Antibody edits against a YdhG-like domain

A glutamine stands on a helix near the C-terminus of the YdhG-like domain-containing protein from Micrococcales, amid small and acidic residues. This surface was the target of an antibody Fv. All structures and binding outcomes described here were computed, and none came from an assay.

Target sequence: MASTPVTTYVAGLAPPLREVAERLVEILDAGLEGRDGVMWHGHPVWMDGKTPVAGFKAYSAYVTLMLWQGQRIDDATGRLAGSGSAQMASTKIATVDDIGEATISGWLQAVDDLPAA

Starting antibody: VH: EVQLQESGPSLVKPSQTLSLTCSVTGDSVTSYKWSWIRKFPGNKLEYMGYINHKGETEYHPSLKSRISITRDTSKNQYYLQLNSVTTEDTATYYCASLRRGVWGAGTTVTVSS VL: DIVLTQSPATLSVTPGDSVSLSCRASQSVNALLHWYQQKSHESPRLLIKYASIRVSGIPSRFSGSGSGTDFTLSINSVETEDFGMYFCQQMKKNPYTFGGGTKLEIK

Co-folded model of the target and the binder:
């Protein structure tokens, strides 16, 4: 469940990015049942204890959705790109129509099911 | 390639405990969420609960007082126990990995005196 | 509990007909809605996951649509192998629930 600081962050965004972020909060809350959405390093992140699972950050023209283990799941759409670390993947979302709720829901369930280390 | 197979009694008397085993091959029982589902006469499906990769369980609230789902990682199996059964517990019982869409063949359990 | 109401209860058709099966949720399940087929004496077969994603190996005549509370499974040009029961299932909130099913039968 997204915390109040997360909803405050989202409310401060300008359209169309606010609407994208509002939809992403709903999708992340539903897809990562039992995870808390908190502000972490200046943007929303859904955590498993101390471990980040998924999150997003708004930029001037898009919102980046990040999956900390996104390179360890199958992505038939090709929308996830490797970024930063060897396991992280991300995608850029400029409008609500770019979201693809079914696809993102599948990614979230896949990373949530990854075996414990 | 993941395969699930239920085993256990086909007949259980009222007030007894129904105990079923799901044998998992092709993957570890410590991966994913592993579920029990039952189908009543008349084709009504009921999700009963799961055990996840950390060994945590979540149950249907109506069953919570009498259900237990456990696992044995050395045998790669997980289990259903349902206490105090009545004839209304007569059903076909399935084990499943719902995210993968993989189900066992099902085992029919009749509760009758 | 989130109640899933499927309609119609029975759908009688001739092979080659196209059909739509409805599933309505009592509250939003977002896209966490899945469709199963179950034929006599078989275990359920997952057709569509997350409302609209066809599972690998499922024929392209099956498609799903919807989000929130209203969902549709479509079968374009029904084949004889398609007759049987169809169930929707939500996985948003415990207890996960199934719809009552639609029986697709030959006219």

Numbering is sequential along each chain. Antibody residues are marked heavy-chain or light-chain, and unmarked residues are the target's. Each candidate was compared with the parent sequence, the best design up to that point.

The first candidate combined heavy-chain K33N, at a CDR-H1 lysine grazing Asp112 and Asp113, with light-chain A31K, at a CDR-L1 alanine that lay against Glu101 and made a backbone hydrogen bond to it. Predicted binding was much weaker. No reliable pose emerged, leaving the cause unresolved.

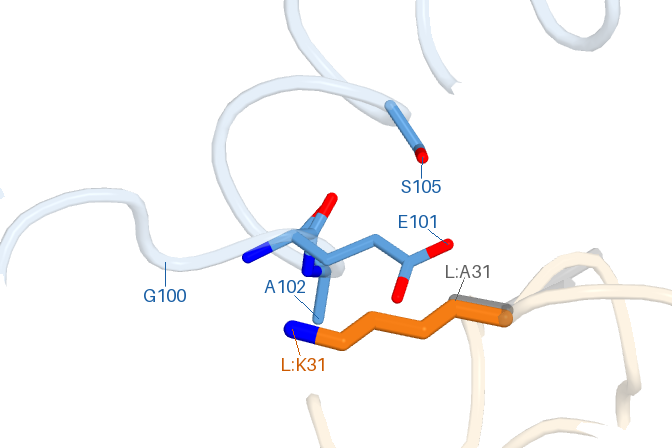
Light-chain A31K, overlaid on the parent pose near Glu101 and Ala102, with the old side chain gray, the new orange and target residues blue. The close-ups each come from a single predicted structure, whose polar contacts are dashed; the description keeps to bonds found in a majority of the models.

Heavy-chain Y32G removed a CDR-H1 ring resting on Asp113. The edit was predicted to be deleterious. Glycine formed a backbone hydrogen bond with Asp113, which apparently could not compensate for the missing ring, and light-chain Tyr96 lost its bond to Glu33.

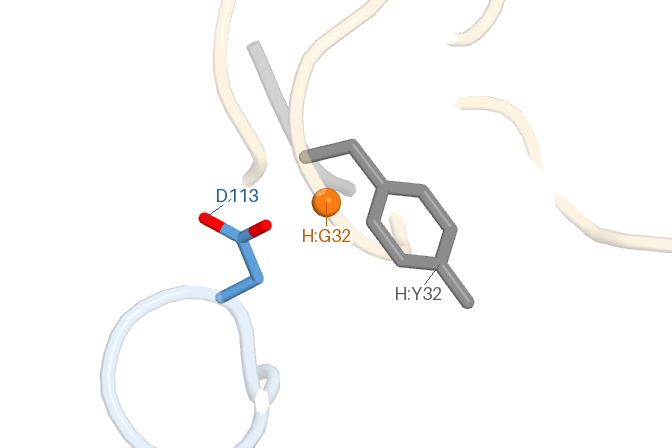
Heavy-chain Y32G beside Asp113.

Light-chain A31N, beside Glu101, was paired with light-chain Y50P, at a CDR-L2 tyrosine covering Ala102, Ser105, Gly106 and Gln109. This was a far poorer predicted binder, without a dependable pose. Proline probably covered less of the helix, though either edit could have contributed.

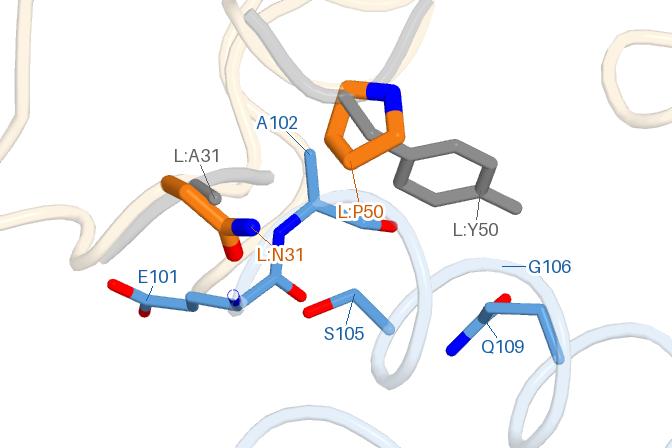
Light-chain A31N and Y50P, overlaid on the parent pose along Glu101 to Gln109.

Light-chain Y50F took the hydroxyl from that tyrosine, while light-chain K93L replaced a CDR-L3 lysine just reaching Glu33. The pair was predicted to be strongly deleterious. The model could not place the antibody with confidence, so contacts offered no explanation.

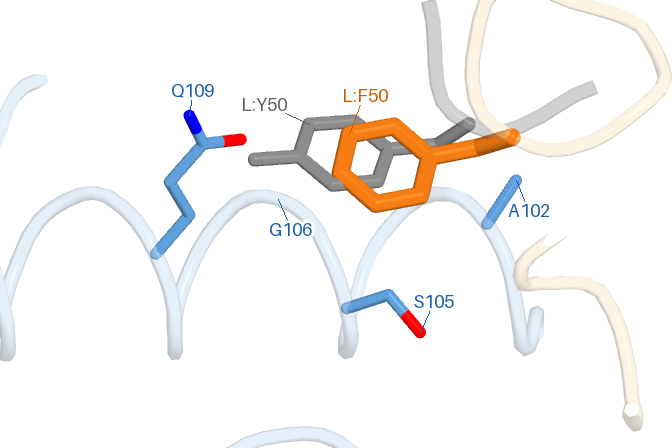
Light-chain Y50F near Ala102, Ser105, Gly106 and Gln109.

Light-chain Y50W enlarged the ring over the helix, and light-chain Y96I removed a CDR-L3 hydrogen-bond partner of Glu33. Predicted binding was again much weaker, and the pose uncertain. Crowding and the loss of a polar group were both plausible causes.

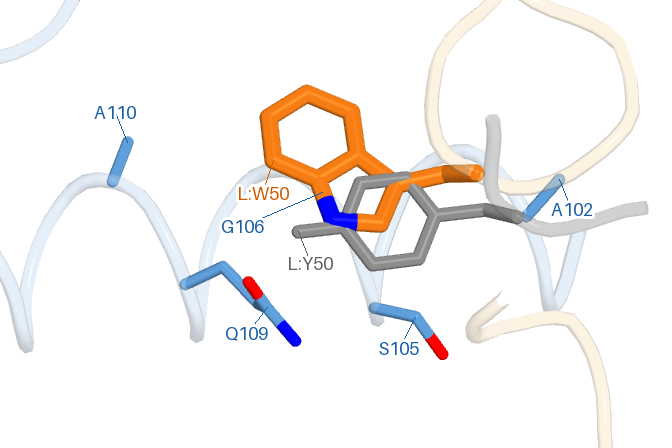
Light-chain Y50W along Ala102 to Ala110.

Light-chain Y50F, at the helix, returned with heavy-chain R99Y, at a CDR-H3 arginine that touched Gln109 and formed a salt bridge with Asp113. Together they were predicted to be neutral, and the parent sequence stayed. Phenylalanine preserved the helix contacts, so it seemed tolerable here. Heavy-chain Tyr99 touched only Gln109, but a new salt bridge from heavy-chain Lys33 to Asp112 may have compensated.

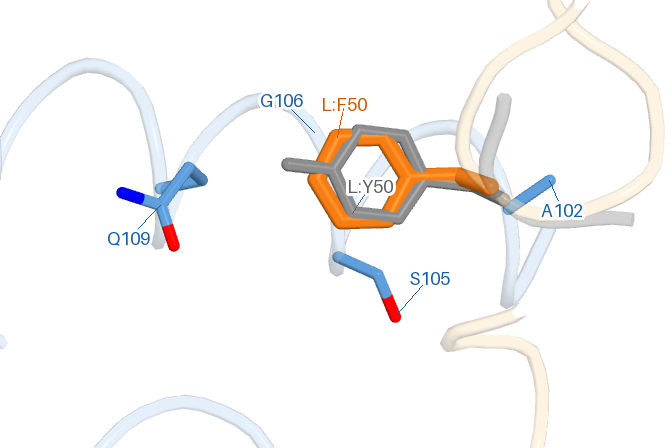
Light-chain Y50F with Ala102, Ser105, Gly106 and Gln109.

Light-chain N94T changed a CDR-L3 asparagine in marginal contact with Glu33. It was predicted to be beneficial and was carried forward. Threonine hydrogen-bonded to Glu33 through both backbone and side chain, probably anchoring the loop. Heavy-chain His53 also reached Pro115, and light-chain Met91 gained a backbone bond to Gln109.

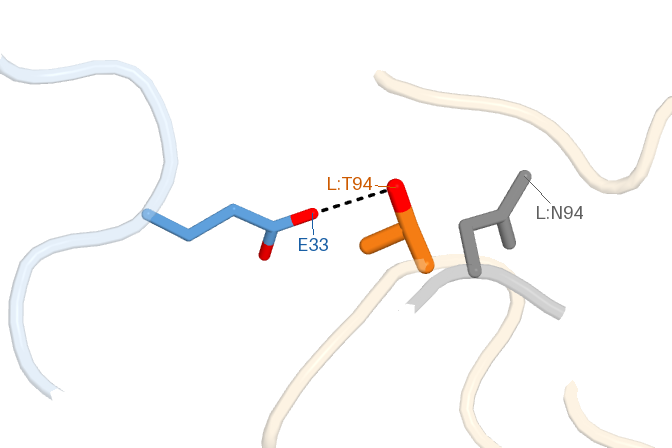
Light-chain N94T beside Glu33.

Light-chain T94L replaced this hydrogen-bonding threonine, alongside heavy-chain T30N at a CDR-H1 residue brushing Pro115. The candidate was predicted to bind more weakly. Leucine only skimmed Glu33, and the asparagine made no lasting contact. Losing the hydroxyl beside a carboxylate was the likelier cost.

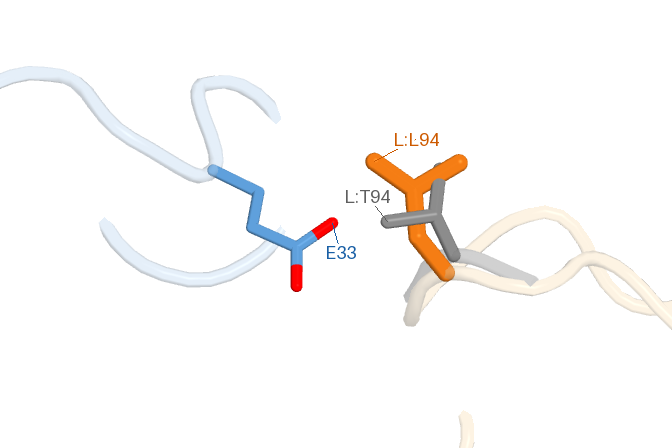
Light-chain T94L beside Glu33.

Heavy-chain S31N altered a CDR-H1 serine at the fringe of Asp113 and Pro115, and light-chain N30H a CDR-L1 asparagine against Ala30. The result was a better predicted binder and became the parent sequence. The edited positions gained no contacts, but heavy-chain Tyr32 and His53 met Leu114, light-chain Leu32 met Gln109, and heavy-chain Lys54 was no longer close to the like-charged Arg35. The benefit may therefore have been indirect.

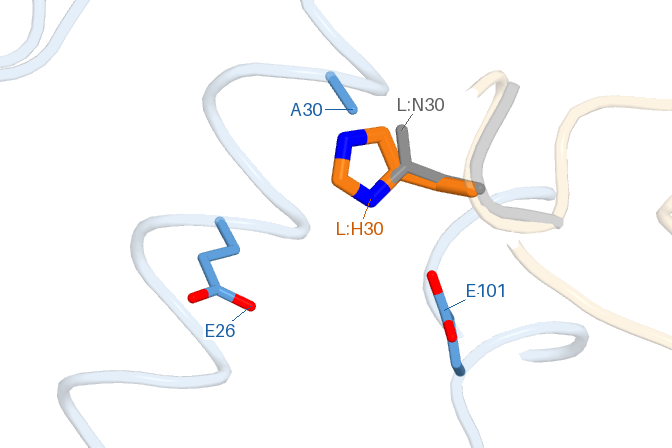
Light-chain N30H with Glu26, Ala30 and Glu101.

Light-chain L32R replaced the CDR-L1 leucine touching Ala30 and Gln109. Light-chain Y50S shortened the tyrosine on the helix, which by then also hydrogen-bonded to Gln109. Predicted binding was far weaker, with no trustworthy pose. Placing charge against alanine and removing the ring could each have been costly.

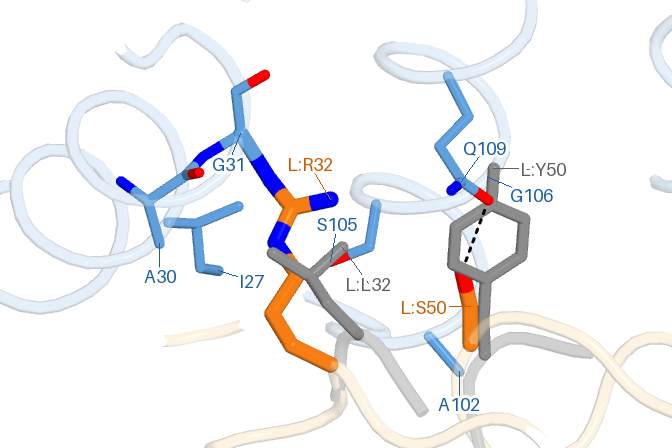
Light-chain L32R and Y50S near Ala30, Gly31, Gly106 and Gln109.

Light-chain A31I added bulk beside Glu101, while light-chain I53V trimmed a CDR-L2 contact with Ala102. The combination was predicted to be highly deleterious. No pose was secure enough to show why.

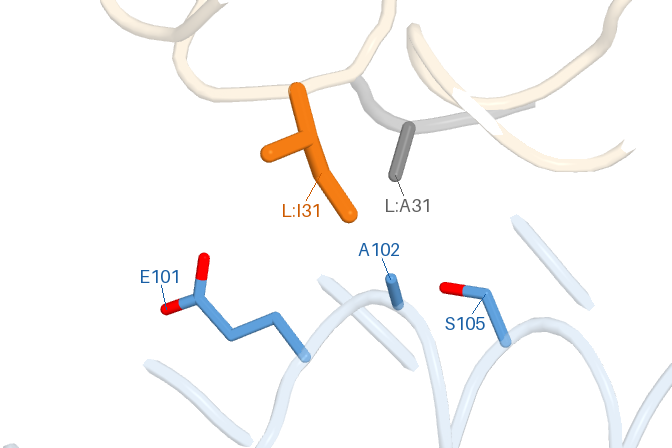
Light-chain A31I near Glu101, Ala102 and Ser105.

Light-chain A31V, at Glu101, accompanied light-chain L32A, at Ala30 and Gln109. This too was predicted to bind much more weakly, in no well-defined orientation. Shortening the leucine may have left a gap that the neighboring valine could not fill.

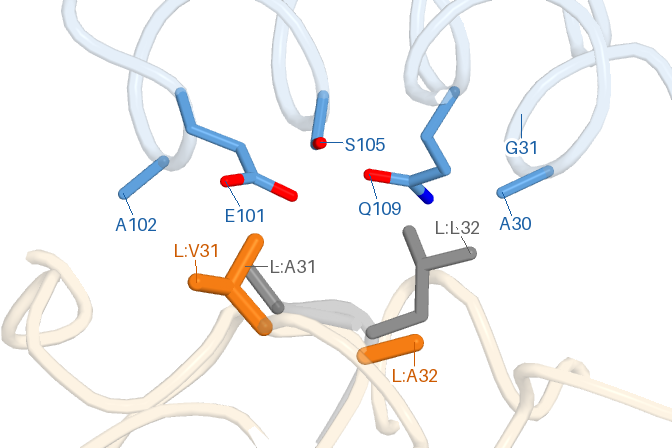
Light-chain A31V and L32A near Ala30, Glu101 and Gln109.

Light-chain Y50P, on the helix, was next joined by light-chain K92R, at a CDR-L3 lysine lying against Ala30. Predicted binding was weaker. Arginine kept that contact, but proline reached only Ser105 and Gly106, and heavy-chain His53 left Leu114 and Pro115. Reduced coverage probably outweighed a new bond from light-chain His34 to Gln109.

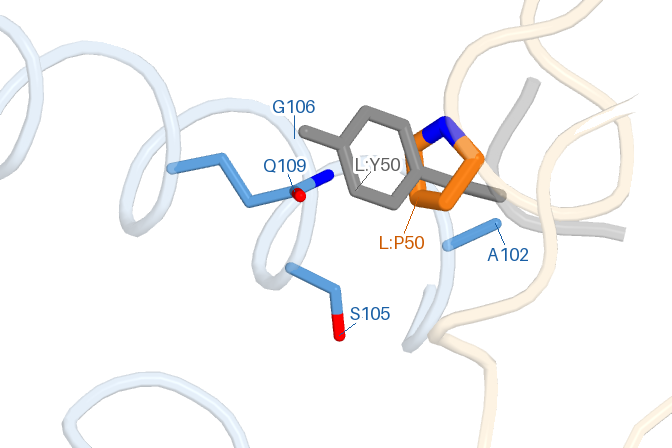
Light-chain Y50P with Ala102, Ser105, Gly106 and Gln109.

Heavy-chain K33R and light-chain M91L changed residues that made backbone hydrogen bonds to Asp113 and Gln109, respectively. The pair was predicted to bind more tightly and was retained. Leucine kept its bond, while arginine formed salt bridges with Asp112 and Asp113 despite the nearby positive charge of Arg35. Its broad guanidinium group suited the adjacent carboxylates and was the likely source of the gain, although neither edit was tested alone.

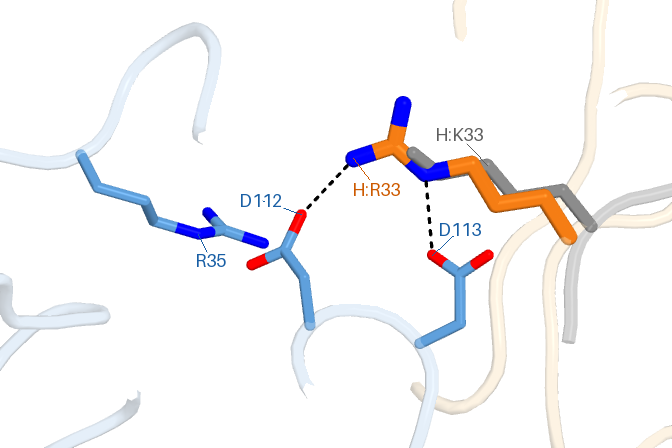
Heavy-chain K33R with Arg35, Asp112 and Asp113.

Heavy-chain R99K replaced an arginine that now bridged both aspartates and hydrogen-bonded to Gln109, and light-chain L32I a leucine against Ala30 and Gly31. The candidate was a poorer predicted binder. Lysine kept the salt bridges but not the hydrogen bond, and isoleucine lost Gly31, suggesting that shape mattered beyond charge and hydrophobicity.

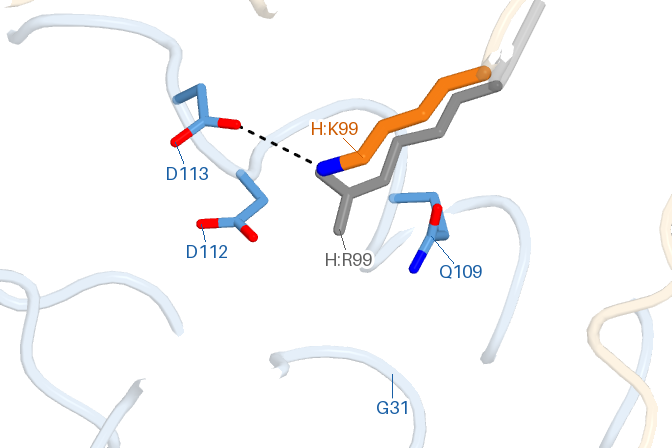
Heavy-chain R99K with Gly31, Gln109, Asp112 and Asp113.

Light-chain A31Y, at Glu101, was combined with light-chain Y50H, over Ala102 to Gln109. These edits were predicted to be deleterious. The new tyrosine touched Glu101 and Ala102 without the backbone bond, showing that a large residue could be accommodated. Histidine retained only Gly106, probably covering too little of the helix.

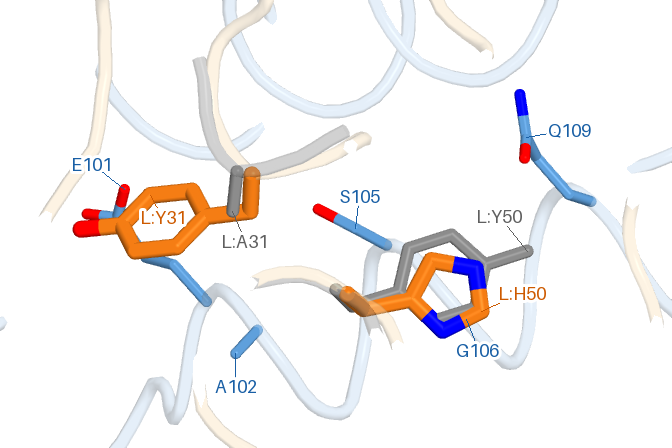
Light-chain Y50H and A31Y along Glu101 to Gln109.

Heavy-chain H53R changed a CDR-H2 histidine resting on Asp113, Leu114 and Pro115, and light-chain L32K the leucine at Ala30 and Gly31. Predicted binding was much weaker, and the complex was not reliably modelled. Both edits put charge against partly nonpolar surfaces, a possible cause.

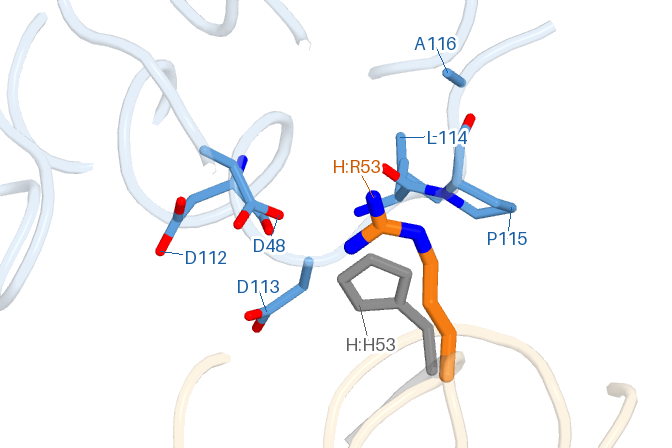
Heavy-chain H53R, overlaid on the parent pose near Asp113, Leu114 and Pro115.

Heavy-chain N31F replaced an asparagine against Leu114, and light-chain Y50R the tyrosine on the helix. This was a much poorer predicted binder. Phenylalanine added Pro115 and arginine bonded to the Ala102 backbone, but arginine lost Gln109 and heavy-chain Tyr32 lost Leu114. A flexible, charged side chain was probably a poor substitute for the ring.

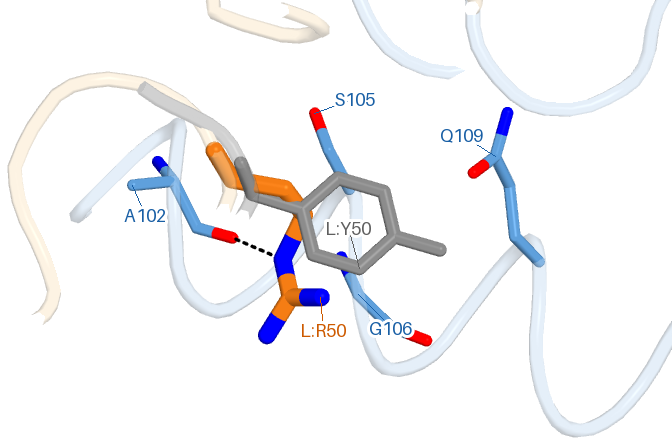
Light-chain Y50R with Ala102, Ser105, Gly106 and Gln109.

The best design overall carried heavy-chain S31N and K33R with light-chain N30H, M91L and N94T. It was predicted to bind far more tightly than the starting antibody, with a confidently modelled interface.

Final antibody: VH: EVQLQESGPSLVKPSQTLSLTCSVTGDSVTNYRWSWIRKFPGNKLEYMGYINHKGETEYHPSLKSRISITRDTSKNQYYLQLNSVTTEDTATYYCASLRRGVWGAGTTVTVSS VL: DIVLTQSPATLSVTPGDSVSLSCRASQSVHALLHWYQQKSHESPRLLIKYASIRVSGIPSRFSGSGSGTDFTLSINSVETEDFGMYFCQQLKKTPYTFGGGTKLEIK

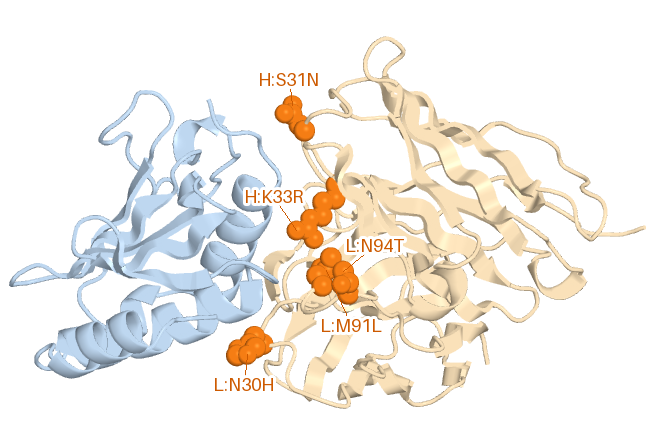
The final complex, with the target pale blue, the antibody pale orange and side chains differing from the start as orange spheres.

The predictions favored an aromatic ring over Ala102, Ser105, Gly106 and Gln109, supplied by light-chain Tyr50, with phenylalanine tolerated in one pairing. At Asp112 and Asp113 they favored heavy-chain Arg33 and Arg99, with heavy-chain Tyr32 and His53 lying against Asp113 and the following loop. Glu33 was best served by the small hydroxyl-bearing light-chain Thr94, Glu101 by light-chain Ala31, and Ala30 and Gly31 by light-chain Leu32.

The predictions argued against removing the ring of heavy-chain Tyr32, placing leucine at light-chain position 94, introducing small or charged residues at light-chain positions 32 and 50, and enlarging light-chain Ala31. Apart from the first, these cautions came from paired edits and were less certain for any single position.